Designing a minibinder against RecQ-mediated genome instability protein 2

An arginine stands out as the only positively charged side chain in a largely nonpolar site on RecQ-mediated genome instability protein 2 from Smittium culicis. All structures and binding outcomes here are computed predictions, not experimental measurements.

Target sequence: MSEFGYPVSIQELFETPSMPATSSQSSSWAGKTIRILALLKEYFPVDELAIASDPIQHSRGDSNNQVKSLTIKTNLIKAGILSKGGLYLIIGNVSINADDGLFLQATTVTDVCGLDPNIYWDSIKMQRSLLSTFISK

Starting 80-residue minibinder: SLEEDVEEFLEEAEKISEKLSPEEKEIVEEVIKLVRKAAKKGDKKKLAIAQFLLISLLEFFLPGEDPSELYSLYFRIVRQ

This is the structural model for those sequences.
């Protein structure tokens, strides 16, 4: 059964509210299906793992912003589809555990080599606006 | 021509759109109009945005559908 993933950036996945005291868990993405536009920084096919980052960095404005990398578990993705340096749309389930931390269990990968990341995010912003109106009804 | 390639893209999108609910079709039809408008004006940036928005909406509404032909047609258009 296919699920649509919420389109988010890797940076957004790691953002947490800035609170002096927290009584709630900040794992708002855990267990959700998401869709990311991912630049594959590393690929370890024997280990069935990849390391991905956003293709556009949002490091300006705040010196505390760091480039985020997301571990992708690739055991469900056929061999030969992924390669280091490639640009992919990845749909998967977000998981957090004590041993591995935050990772994405990939279920679907689409090779989007040549997609302009700025075009992608402009499209997603429009999609978010359209769907907020649709969902509110 | 650009408009001919865009219409081929839209024919594929419309075929997939047959499976949409009436409410989903309304949203998709508005985006189809944006694609046609951008193609007619020759505005390549707006065309690329509207085309990708259409693909992304169809993937959202119909996650079981194979979008491969749409991506192929998209890249044929935007790479020219």
């Amino acid at each position: 059964m296919s699920e649509f993933g919420y389109p988010v950036s890797i940076q957004e996945l790691f953002e947490t509210p800035s609170m002096p005291a927290t009584s709630s868990q900040s794992s708002s993405w855990a267990g959700k299906t998401i869709r990311i536009l991912a630049l594959l920084k590393e690929y370890f096919p024997v280990d069935e793992l990849a390391i991905a980052s956003d293709p556009i960095q949002h490091s300006r404005g705040d010196s505390n912003n760091q480039v985020k990398s997301l571990t992708i578990k690739t055991n469900l993705i056929k061999a030969g589809i992924l390669s280091k340096g490639g640009l992919y749309l990845i749909i998967g389930n977000v998981s957090i555990n004590a041993d591995d931390g935050l990772f994405l269990q990939a279920t679907t990968v689409t090779d989007v080599c040549g997609l302009d990341p700025n075009i992608y995010w402009d499209s997603i912003k429009m999609q978010r606006s359209l769907l907020s109106t649709f969902i509110s009804k | 021509s650009l408009e001919e390639d865009v219409e081929e893209f839209l024919e594929e999108a419309e075929k997939i759109s047959e499976k949409l609910s009436p409410e989903e079709k309304e949203i998709v039809e508005e985006v189809i109009k944006l694609v046609r408008k951008a193609a007619k004006k020759g505005d390549k940036k707006k065309l690329a945005i509207a085309q990708f928005l259409l693909i992304s909406l169809l993937e959202f509404f119909l996650p079981g559908e194979d979008p491969s032909e749409l991506y192929s047609l998209y890249f044929r258009i935007v790479r020219q």

The binder's third helix lies along the target helix spanning I119 to F134 and reaches the arginine, target R35, on a strand. Its fourth helix covers the target loop from V112 to L115. Below, residues belong to the binder unless marked as the target's. Replacements are made in, and judged against, the working design, meaning the best so far.

Problem: What does E59L+Y74F do to the starting design?

Solution: Predicted affinity decreases. E59 forms a salt bridge with target R35, whereas leucine only grazes target F4. Either ring at position 74 meets target L115, so the likelier cost is leaving the arginine with no substitute contact.

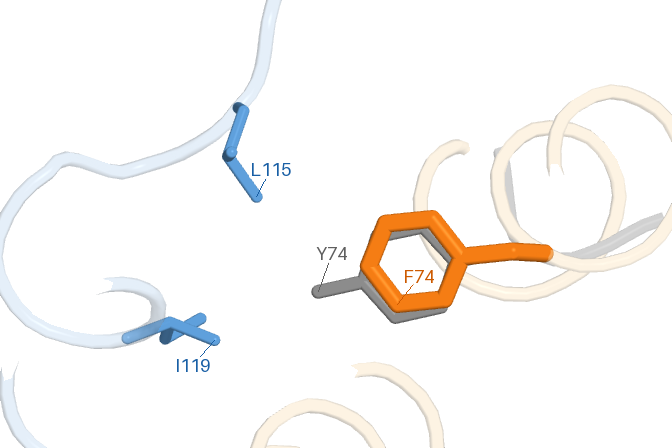
Y74F near target L115 and I119, with the old side chain gray, the new one orange and target residues blue. Here and below, any dashes link polar atoms that lie close in one sampled model; only those that persist from model to model count as bonds in the text.

Problem: How does L53F+F60Y fare?

Solution: It is expected to hurt badly. L53 originally nestles against target M126, Q127 and L130, and F60 against target F4 and L131. The new design cannot be placed reliably, perhaps because larger side chains crowd the interface.

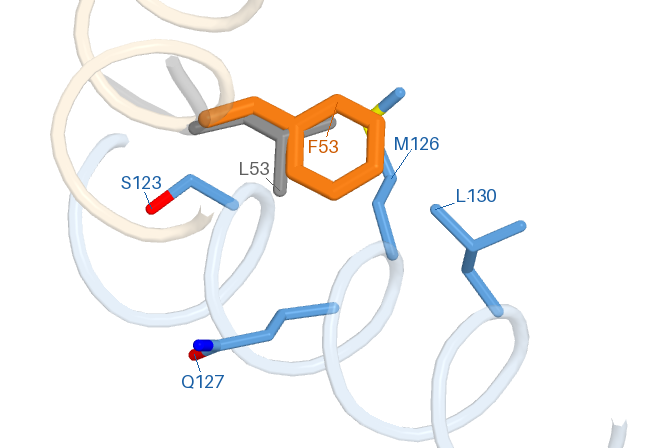
L53F beside target S123, M126, Q127 and L130.

Problem: What follows from S56Y+F60S?

Solution: The predicted effect is strongly negative. Tyrosine exchanges the hydrogen bonds from S56 to target R35 and Q127 for packing. S60 bonds to target S2 through a backbone group but gives up the ring's nonpolar contacts, and L53 and L57 also lose packing.

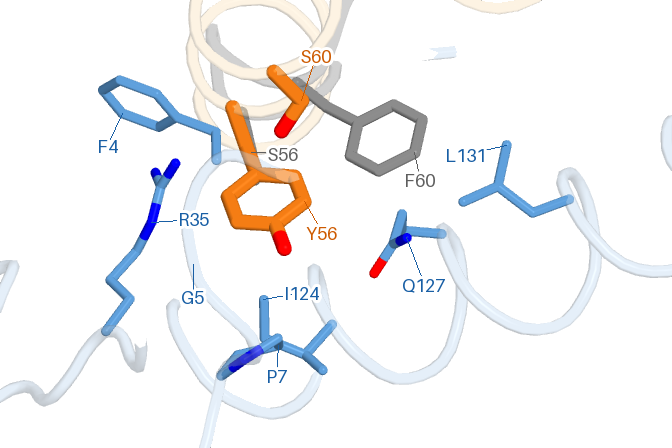
S56Y+F60S among target F4, P7, R35, I124, Q127 and L131.

Problem: Is F61D+P63Y expected to help or hurt?

Solution: It is expected to hurt greatly. F61 covers target L131, while aspartate finds no stable partner, plausibly because charge suits that greasy surface poorly. In the adjoining loop, P63 touches target S2, E3 and F4, but tyrosine retains only the glutamate.

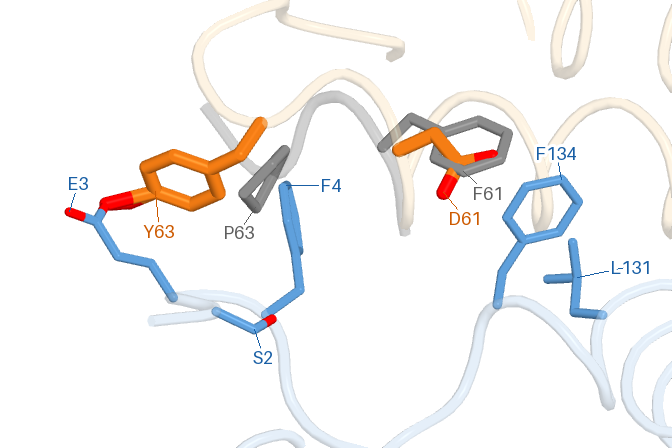
F61D+P63Y with target S2, E3, F4, L131 and F134.

Problem: What happens with F60T+Y71L?

Solution: Predicted affinity increases, and this becomes the working design. T60 leaves target L131 but keeps target F4, adding a hydrogen bond to target Q127 and a backbone-to-backbone bond with target G5. Position 71 loses target L89 and T110 while keeping target V112. The new bonds may explain the gain, though neither replacement is tested alone.

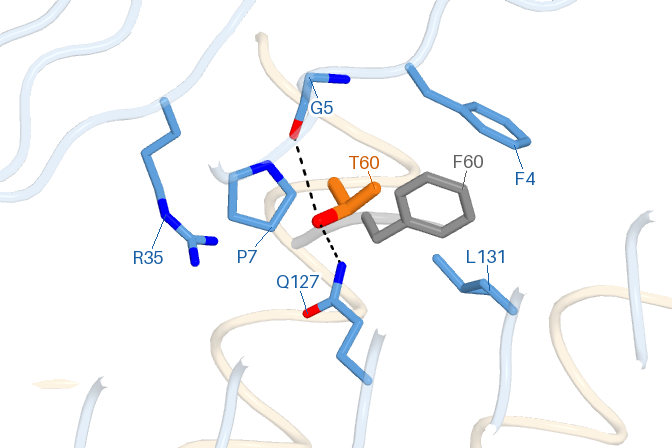
F60T among target F4, G5, R35, Q127 and L131.

Problem: How does I49H+S56Q compare?

Solution: Predicted affinity decreases sharply, and no dependable binding arrangement emerges. I49 normally rests on target I119 and D122, while S56 bonds to target R35 and Q127. Glutamine is also polar, but may be too long for that space.

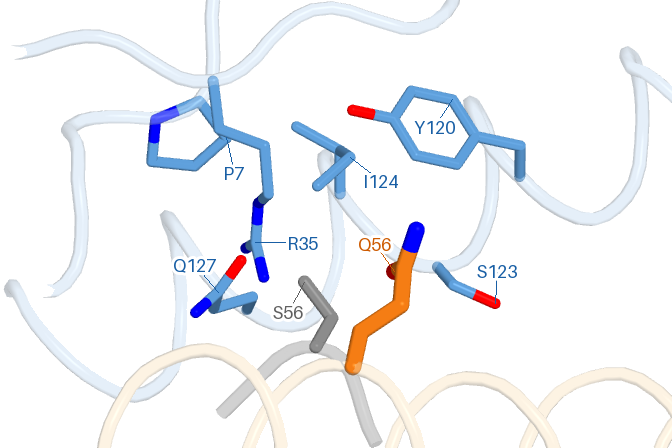
S56Q near target R35, S123, I124 and Q127.

Problem: What is the effect of T60S+F75K?

Solution: A large decrease in affinity is predicted. Serine keeps the bond to target Q127 but loses target F4 and G5. Lysine trades the ring's contacts with target V112, G114 and L115 for a hydrogen bond to the backbone of target D111, probably a poor exchange.

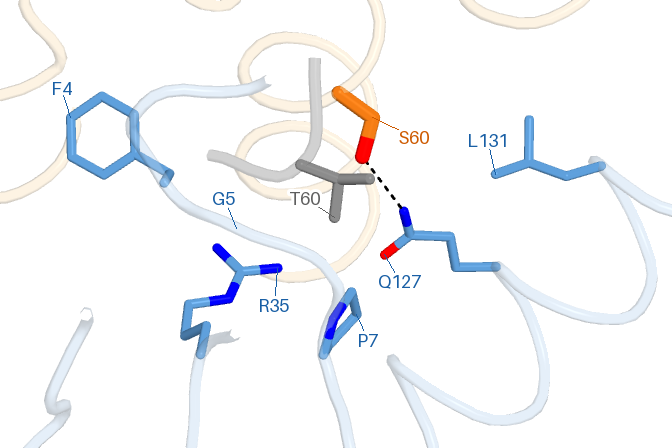
T60S beside target F4, G5, R35 and Q127.

Problem: Where does I49L+L53F lead?

Solution: The predicted effect is heavily negative, leaving the binder's placement uncertain. I49 and L53 ordinarily lie along the target helix from I119 to L130. This second setback with F53 suggests that a ring fits poorly there, without clearing I49L.

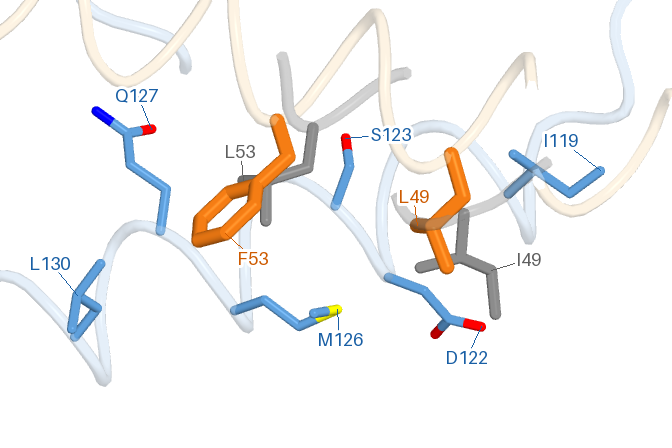
I49L+L53F along target I119, D122, S123, M126, Q127 and L130.

Problem: What comes of L53K+E59M?

Solution: This pair is expected to hurt severely, and no trustworthy complex results. Lysine brings charge to a position beside target M126 and L130, while methionine cannot form the salt bridge to target R35. Their separate costs are unknown.

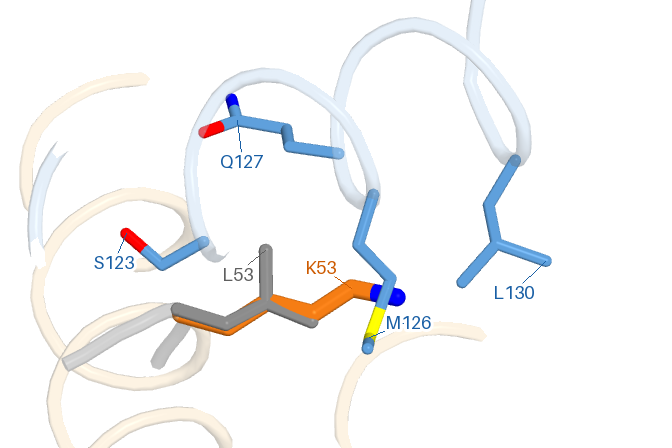
L53K near target M126, Q127 and L130.

Problem: How does the design respond to L57A+P67S?

Solution: Its predicted affinity decreases steeply, with no reliable docking. L57 leans on target Q127 and L131, whereas P67 merely brushes target T110, so shortening the leucine seems the likelier cause.

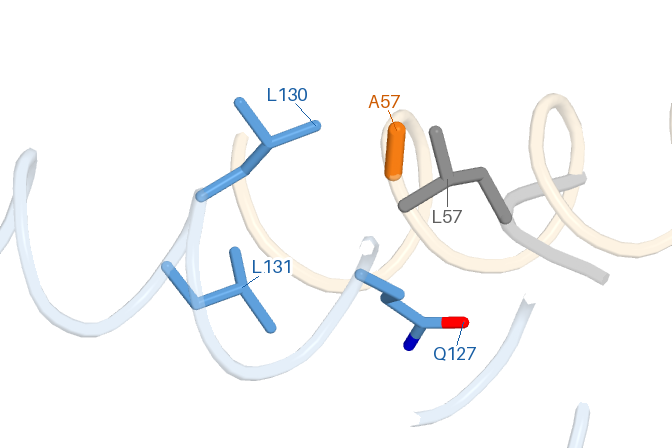
L57A facing target Q127, L130 and L131.

Problem: What does L53F+T60E do?

Solution: The predicted effect is very negative, and the new contacts cannot be trusted. Besides the ring replacing leucine against the target helix, a long, charged glutamate replaces the compact threonine beside target F4, G5 and Q127. Either could spoil the fit.

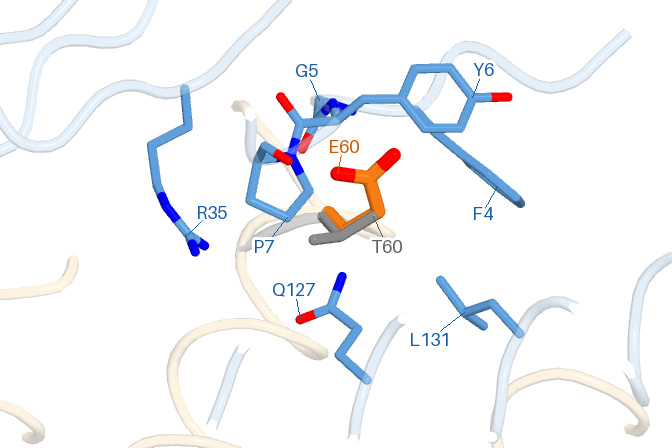
T60E, overlaid on the earlier design's pose, near target F4, G5, R35 and Q127.

Problem: Which way does A48L+F75R move predicted affinity?

Solution: Predicted affinity decreases greatly. Position 48 meets target I119 either way. Arginine, like lysine before it, bonds to the backbone of target D111 and abandons target V112, G114 and L115, suggesting that this loop needs nonpolar cover.

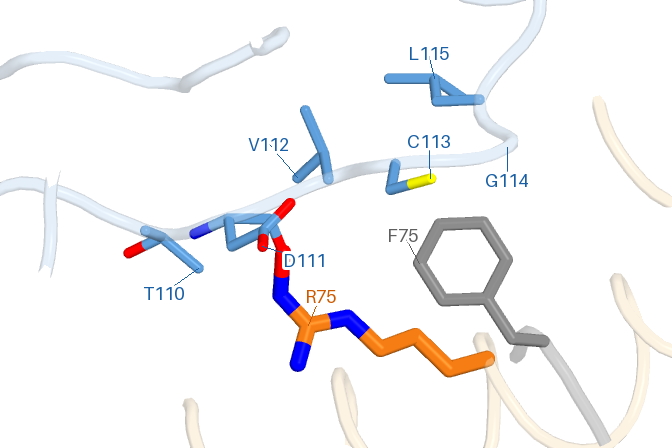
F75R beside target D111, V112, G114 and L115.

Problem: How does L34V+Y74L turn out?

Solution: It is expected to hurt considerably. L34 skims target M126 and Y74 touches target L115, but neither smaller residue holds a lasting contact. The binder shifts and F52 loses target S123, so the original side chains may help set its orientation.

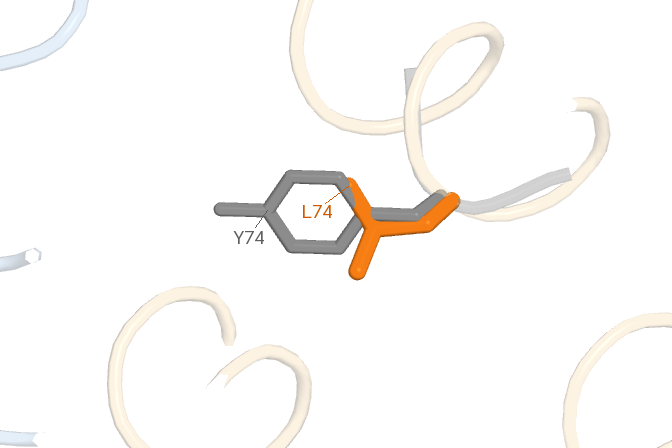
Y74L with the old binder overlaid on the new pose and no target residue near enough to draw.

Problem: What results from L53M+L71Q?

Solution: A strongly negative effect is predicted, without a credible bound position. Flexible methionine may fit target M126, Q127 and L130 less snugly than leucine, and polar glutamine may be a poor partner for target V112.

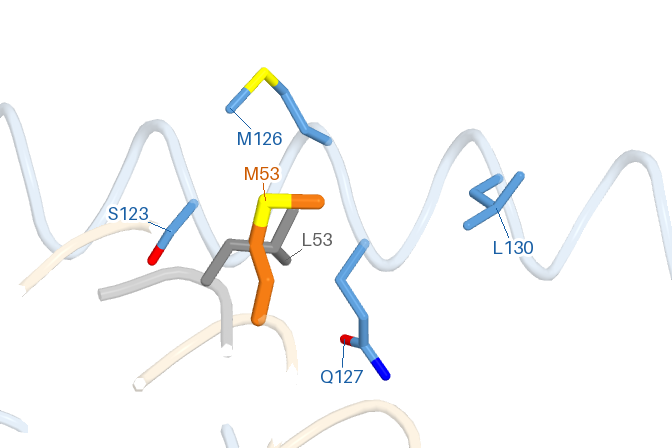
L53M with target S123, M126, Q127 and L130.

Problem: How does F52L+E59I fare?

Solution: The predicted effect is positive, and both replacements join the working design. L52 keeps target L115 and Y120 while exchanging target S123 for I119. Isoleucine loses the salt bridge but still lies against target R35, which gains a hydrogen bond from T60. The charge pair thus appears dispensable here, although credit cannot be divided between the replacements.

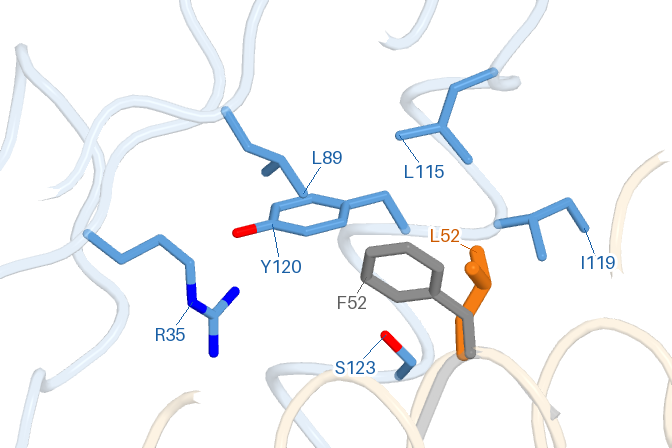
F52L among target L115, I119, Y120 and S123.

Problem: What follows from E23S+I49H?

Solution: Predicted affinity is essentially unchanged, so the working design stays. Serine settles against target F134, which E23 scarcely reaches. Histidine keeps target I119 and D122, adding a hydrogen bond to the latter, but loses target S123. These changes may offset one another.

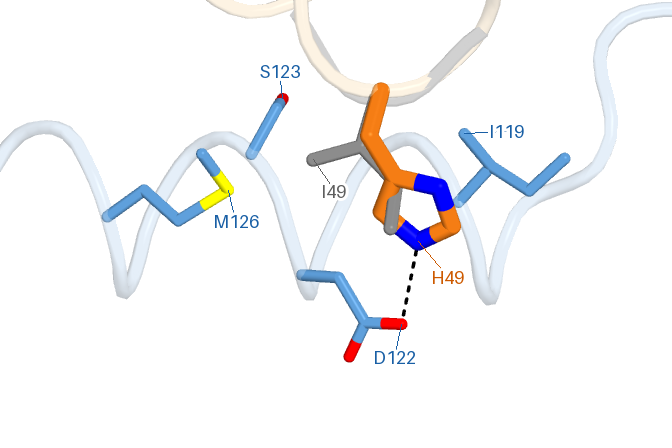
I49H near target I119, D122, S123 and M126.

Problem: What happens with T60I+P63V?

Solution: Predicted affinity decreases. Isoleucine touches target Y6 and P7 but loses threonine's hydrogen bonds to target G5, R35 and Q127. V63 meets target F4 in place of proline's glancing contacts, while F61 loses that residue. The added packing apparently fails to compensate.

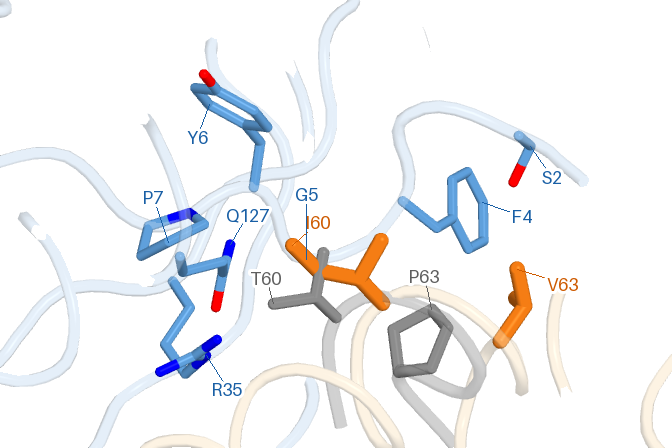
T60I+P63V among target F4, G5, Y6, P7, R35 and Q127.

The best design overall carries F52L+E59I+F60T+Y71L, with higher predicted affinity than the start and a confidently modelled interface.

Final sequence: SLEEDVEEFLEEAEKISEKLSPEEKEIVEEVIKLVRKAAKKGDKKKLAIAQLLLISLLITFLPGEDPSELLSLYFRIVRQ

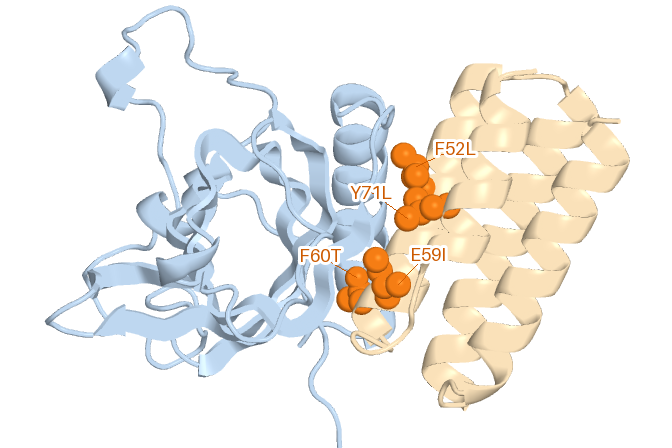
The whole final complex, with the target pale blue, the binder pale orange and side chains that differ from the start as orange spheres.

The predictions favor small polar side chains within a nonpolar face: S56 and T60 bond to target R35 and Q127, and T60 also pairs with the backbone of target G5. Around them, they favor aliphatic L52, L53 and L57 against the target helix, I59 against the arginine, and aromatic F61 against target F4 and L131. On the fourth helix, L71 and F75 cover the target loop, and Y74 seems worth keeping. Position 49 accepts isoleucine or histidine.

Because replacements come in pairs, each single-position preference is an inference. With that caution, the predictions favor avoiding bulk at 56, departures from threonine at 60 or leucine at 53, shorter side chains at 57 or 74, and charge at 61 or 75.